The target was the N4 gp14-like protein from Schitoviridae.

Target sequence: MIFVFGSNKAGIHGAGAALYAKKHKGAKQGVGEGIVGNSYALPTKGFKIEEIPLLEIRNSVNRFIEVAEYWALRGAEFQVTRVGCGLGGKLDSDIAPMFRAAPDNCLFDEYWKPWLDTHDVKRRYWGTF

Starting minibinder sequence: MNKEELKFKIEMYEKMMEFLEQALEKGGVDDPETRQLMIALLEFFEEIYDELEEELEEEEEEQ

Backbone model:
């Protein structure tokens, strides 16, 4: 599975899921967005690690969904963490709904069930950290 | 440096990197020069951290 983590646009991976991705999933210093190794960097902070508007995060999520749709046809799966919801981040209630259009090859943190599961749609979940 | 000393230093750099990144993320550091220095320091600590992790990996492989 490709590990999806919240990044800053500069590709500074010094804490949390970003540091884990650098240690274990092939993420690279200096690369703030896209697939690298067995990871996907999803920008939720700016080039100076500053907070960015929810609209910019939504745009990052939409770009990820396009990548996930491309790779769904090719049998790849994504382990999506609670991107942008770490220390000093956004609320899960603001971010999780952005992923409602994600393809079935995306597995989510169980904590996002209240916002992703509907009566008609059951999402897939990898567990939680 | 022995294995225990490496692990201790790695943990200390992890905490320092976490502190700096969280401070930059939370806001309250608005001075551009201060932010730039903190980012430079964070990047420097990440280089040291990576070297220590590599050294620890080599020590564990020798066992």
């Amino acid at each position: 599975m490709i590990f999806v983590f919240g990044s800053n646009k500069a590709g500074i991976h010094g804490a949390g899921a970003a540091l884990y991705a650098k240690k274990h999933k092939g993420a690279k210093q200096g690369v703030g967005e896209g697939i690298v190794g067995n990871s996907y960097a999803l920008p939720t902070k700016g080039f100076k690690i500053e907070e960015i508007p929810l609209l910019e995060i939504r745009n990052s999520v939409n770009r990820f969904i396009e990548v996930a749709e491309y790779w769904a046809l090719r049998g790849a799966e994504f382990q999506v963490t609670r991107v942008g919801c770490g220390l000093g981040g956004k609320l899960d209630s603001d971010i999780a709904p952005m992923f409602r259009a994600a393809p079935d090859n995306c597995l989510f943190d169980e904590y996002w069930k209240p916002w992703l599961d509907t009566h008609d749609v059951k999402r897939r979940y990898w567990g939680t950290f | 440096m022995n294995k225990e000393e490496l692990k201790f230093k790695i943990e200390m750099y992890e905490k320092m990197m976490e502190f700096l990144e969280q401070a930059l993320e939370k806001g309250g550091v608005d001075d551009p020069e201060t932010r730039q220095l903190m980012i430079a320091l964070l990047e420097f600590f990440e280089e040291i951290y990576d070297e220590l992790e590599e050294e620890l990996e080599e020590e564990e492989e020798e066992q």

All structures and binding effects here were computed rather than measured, and experiments might tell a different story.

The first variant, Glu21Tyr in the binder's first helix, left computed binding about the same. The glutamate had hydrogen-bonded to the backbone of target Gly14. Tyrosine bonded to target Asn8 instead and reached Ile12, while binder Glu46 and Glu53 lost their salt bridges to target Lys22 and Lys23. Gains and losses may have cancelled, and the starting design remained the incumbent.

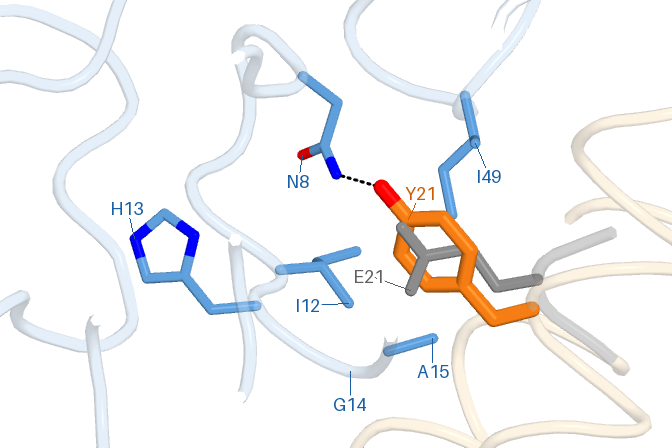
Glu21Tyr near target Asn8, Ile12, Gly14 and Ile49, with the old side chain in gray, the new one in orange and target residues in blue. Only one of the repeated predictions is pictured each time, with dashes for its possible hydrogen bonds; the text counts only contacts that most of the models share.

Asp50Tyr, in the second helix, was predicted to weaken binding. The aspartate had formed a salt bridge with target Lys22, which a neutral ring cannot do. The variant could not be placed reliably on the target, so the lost charge pair was only a likely cause. Asp50 stayed.

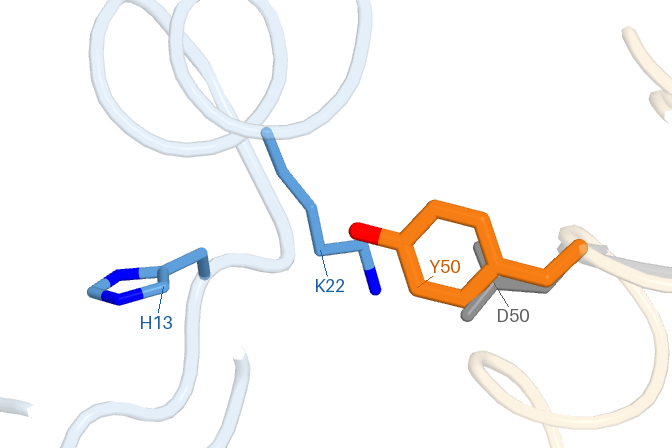
Asp50Tyr laid onto the earlier design's pose, beside target His13 and Lys22.

With Lys26Leu, computed binding went down. The lysine, in the first helix, had only grazed target Gly88, and so faint a contact hardly explained the result. The variant's binding position was also uncertain, and the edit was dropped.

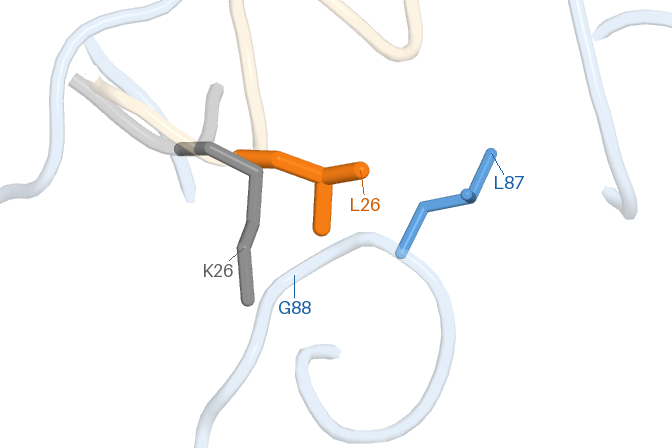
Lys26Leu with target Leu87 and Gly88.

Glu43Tyr was expected to enhance affinity. This second-helix glutamate had rested against target Ile12, whereas tyrosine lay against target Gln29 and hydrogen-bonded to it through its own backbone. Binder Tyr49 also gained contact with target Lys22, though binder Glu46 lost hydrogen bonds to Gly14 and Gln29. A broad, uncharged ring may have suited these target loops better than a carboxylate. The variant became the incumbent.

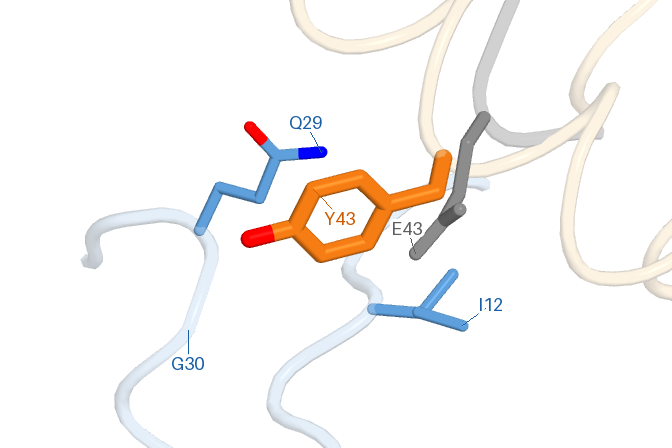
Glu43Tyr with target Ile12, Gln29 and Gly30.

Computed binding went up with Glu53Met, farther along the second helix. Glu53 had paired with target Lys23 in the starting design, but had no lasting target contact in the incumbent, and neither did methionine. Binder Glu46 newly touched target Ile12. The contacts gave no direct explanation, though removing a charge from a very acidic stretch might have steadied the helix. Met53 was carried forward.

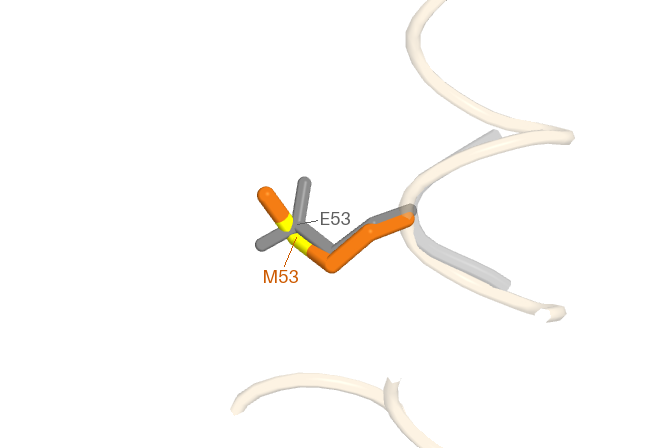
Glu53Met, with no target residue close enough to be drawn.

Glu47Thr was predicted to strengthen binding. Where the glutamate had merely brushed target Gln29 from the second helix, threonine made a hydrogen bond to it. Binder Arg35 also gained a bond to the backbone of target Ile49. A short side chain bearing a hydroxyl was plausibly a better match for the glutamine's amide than a long, mobile one. The edit joined the incumbent.

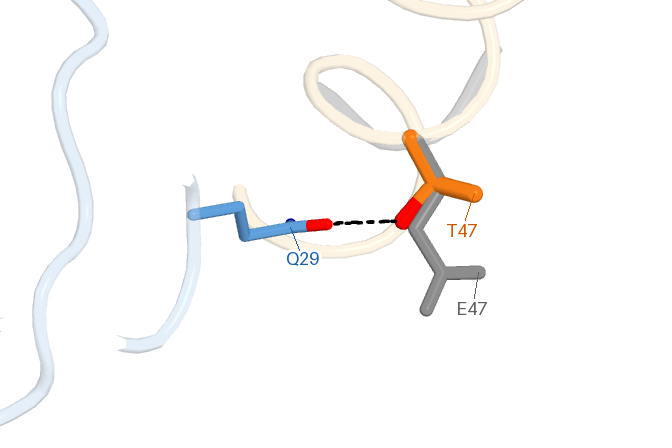
Glu47Thr beside target Gln29.

Back in the first helix, Glu18Thr was expected to enhance affinity. Glutamate had leaned on target Ala15 and Leu19 and shared a backbone-to-backbone hydrogen bond with Gly14. Threonine gave up the leaning contacts, kept that bond and added one from its side chain to the Gly14 backbone. Glycine leaves its backbone accessible, which probably suited a hydroxyl held close to the helix. Binder Lys26 also settled against target Leu87, and this variant took over as incumbent.

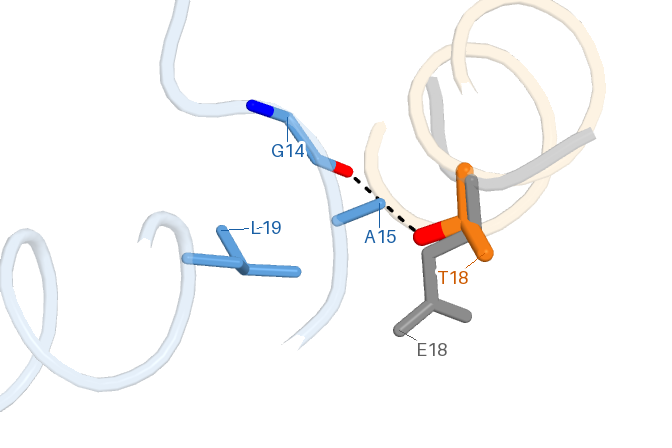
Glu18Thr with target Gly14, Ala15 and Leu19.

Glu14Asp sent computed binding sharply down. The binder's Glu14, in the first helix, had lain along target Leu19 and formed a salt bridge with Lys23. Aspartate has the same charge but is a carbon shorter and less comfortable in a helix, so it may have lacked the reach for both jobs. With no dependable placement for the variant, that remained an inference. Glu14 was retained.

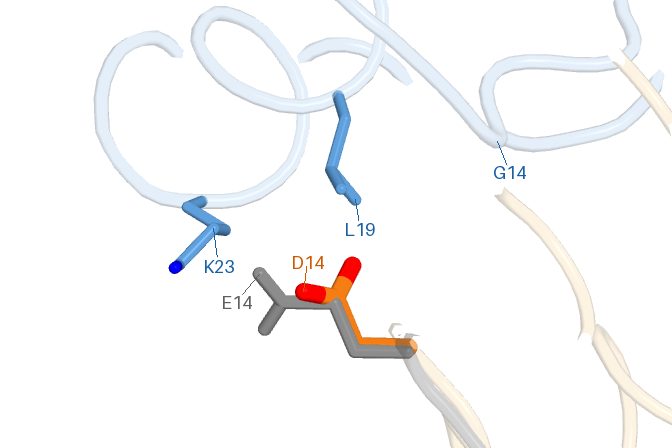
Glu14Asp laid onto the earlier design's pose, near target Gly14, Leu19 and Lys23.

Thr18Met was predicted to weaken binding. Methionine restored the contacts with target Ala15 and Leu19 that glutamate had made, but lost the side-chain hydrogen bond to Gly14, and binder Lys26 left target Leu87. Both longer residues thus trailed threonine, suggesting that the hydroxyl's bond was worth more than extra surface contact. Thr18 stayed.

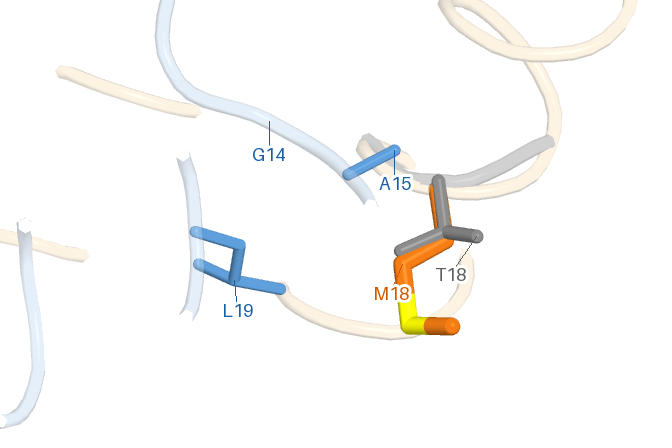
Thr18Met with target Gly14, Ala15 and Leu19.

The first-helix edit Leu24Ile was expected to reduce affinity. Both isomers touched target Ile49, so their immediate partner did not explain the difference. Binder Lys26 lost target Leu87, while binder Glu21 and Glu25 picked up contacts with Ala15 and Ile49, respectively. Isoleucine branches closer to the backbone and may have shifted the helix. The incumbent kept leucine.

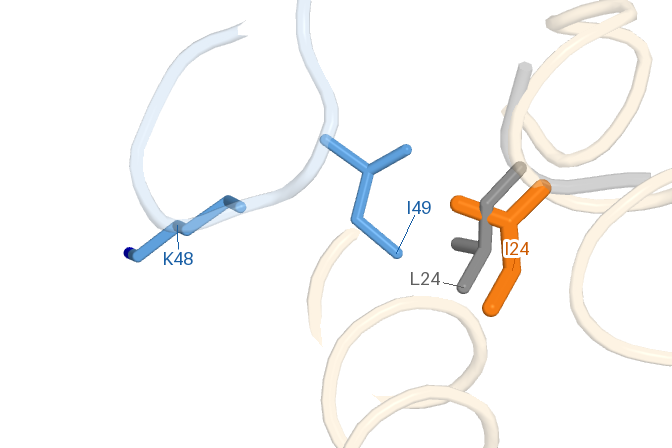
Leu24Ile beside target Lys48 and Ile49.

Computed binding fell with Gln36Ala. Glutamine had skimmed target Lys48 from the second helix, and alanine made no persistent contact at all. That fringe interaction may have counted for something, although it was thin evidence for a cause. The edit was not kept.

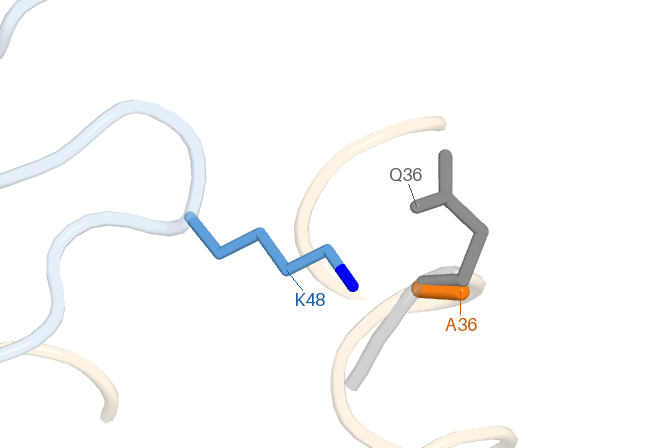
Gln36Ala near target Lys48.

Ile39Phe, a turn farther along, was predicted to weaken binding greatly. Isoleucine had sat against target Lys48. Phenylalanine kept that contact and spread onto target Ala10, Ile12 and Ile49. Touching more of the target did not mean fitting it better, and the rigid ring may have crowded the space between these loops. The incumbent was unchanged.

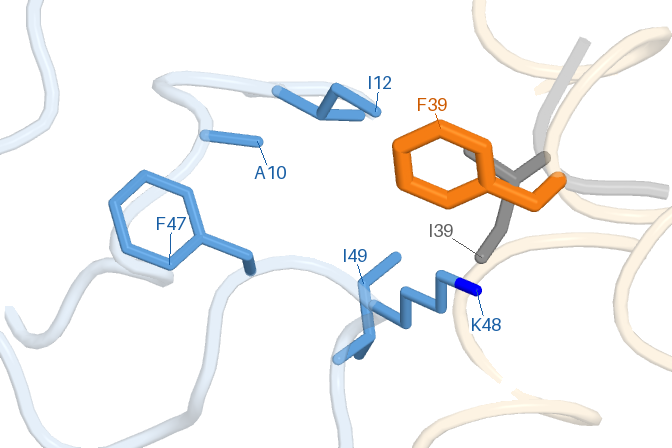
Ile39Phe among target Ala10, Ile12, Phe47, Lys48 and Ile49.

For Leu24Glu, the expected reduction in affinity was large. Glutamate still reached target Ile49, but it set a charge against a hydrocarbon side chain that could offer nothing in return for displaced water. Binder Lys26 again lost target Leu87. Together with the milder isoleucine result, this suggested that hydrophobic character mattered most here, with shape also contributing. Leu24 remained.

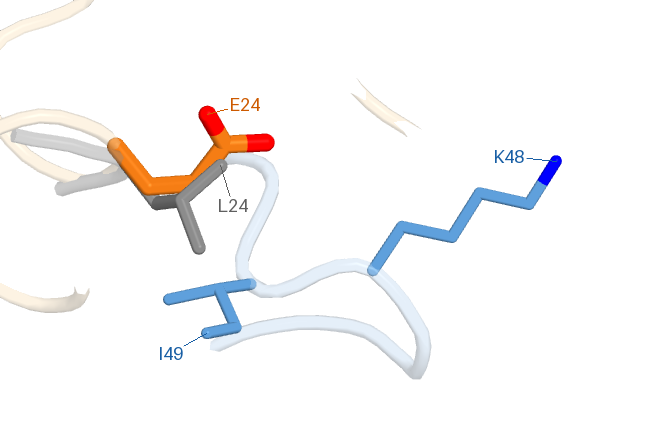
Leu24Glu beside target Lys48 and Ile49.

Computed binding dropped steeply with Ile39Ala. Alanine lost the contact with target Lys48 and scarcely reached Ile12, while binder Lys26 and Tyr49 parted from target Leu87 and Leu19, respectively. Since both a larger and a smaller residue fared far worse, the position appeared to need a hydrophobic side chain of intermediate size. Ile39 was kept.

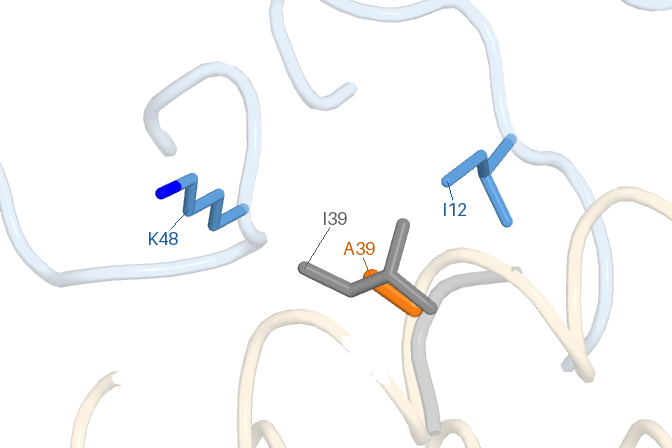
Ile39Ala with target Ile12 and Lys48.

Tyr49Trp was predicted to leave binding essentially unchanged. From the second helix, tyrosine had covered target Leu19 and Lys22, and tryptophan extended that coverage to Lys23. Binder Met17 gained contact with Leu19, but binder Asp50 no longer nestled against Lys22. Either ring seemed able to lie on the leucine and the neighboring lysine's hydrocarbon stem. The incumbent retained tyrosine.

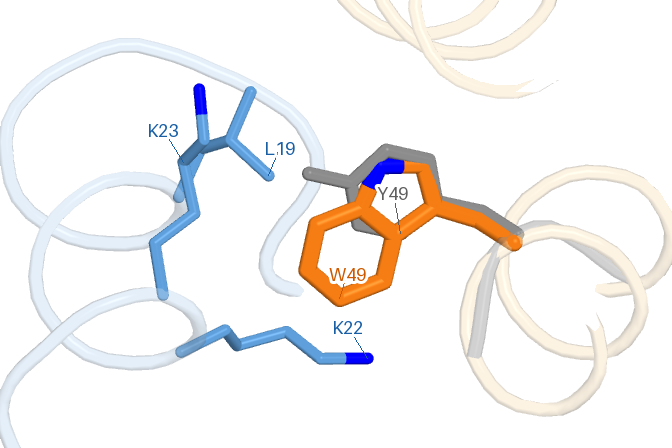
Tyr49Trp with target Leu19, Lys22 and Lys23.

Glu25Gly was expected to reduce affinity. The backbone hydrogen bond to target Lys45 survived, as it needed no side chain, but both this position and binder Lys26 lost contact with target Leu87. Glycine's flexibility may also have loosened the end of the first helix. The edit was discarded.

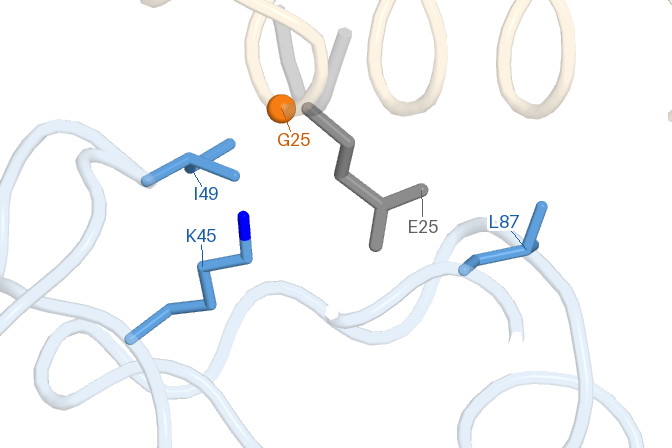
Glu25Gly with target Lys45, Ile49 and Leu87.

The best design overall combined Glu18Thr, Glu43Tyr, Glu47Thr and Glu53Met. It was predicted to bind far more strongly than the starting design, with a confidently modelled interface.

Final sequence: MNKEELKFKIEMYEKMMTFLEQALEKGGVDDPETRQLMIALLYFFETIYDELMEELEEEEEEQ

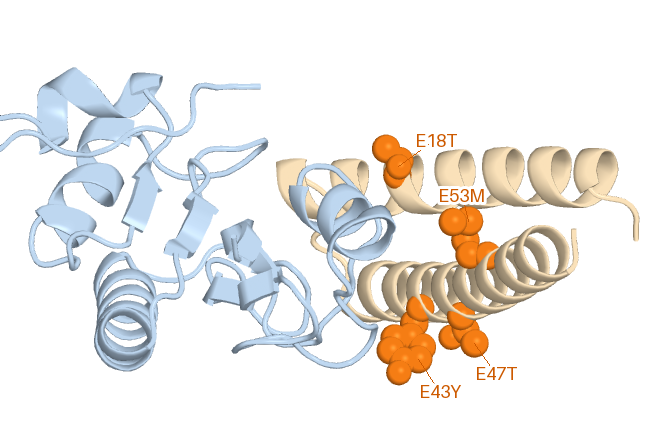
The whole final complex, with the target in pale blue, the binder in pale orange and the side chains that differ from the start as orange spheres.

Against this target, the predictions favored well-placed polar groups along the loops: a short hydroxyl side chain at binder position 18 for the backbone of target Gly14, with binder Glu21 bonding alongside, and another at 47 for target Gln29. Position 43 did better with tyrosine, which met target Ile12 and Gln29 in the final model. On the target's helix, they favored acids with enough reach, with binder Glu14 pairing with Lys23 and binder Glu46 and Asp50 with Lys22. Either tyrosine or tryptophan served at binder position 49, over target Leu19.

The preferred hydrophobic contacts were particular about shape: binder Leu24 against target Ile49, and binder Ile39 against target Lys48. The predictions also supported keeping binder Glu25 and Lys26 by target Leu87 and Gln36 at the rim, and preferred methionine at 53 for reasons that stayed unclear. They argued most strongly against shortening Glu14, putting an acid at 24, or making position 39 much larger or smaller.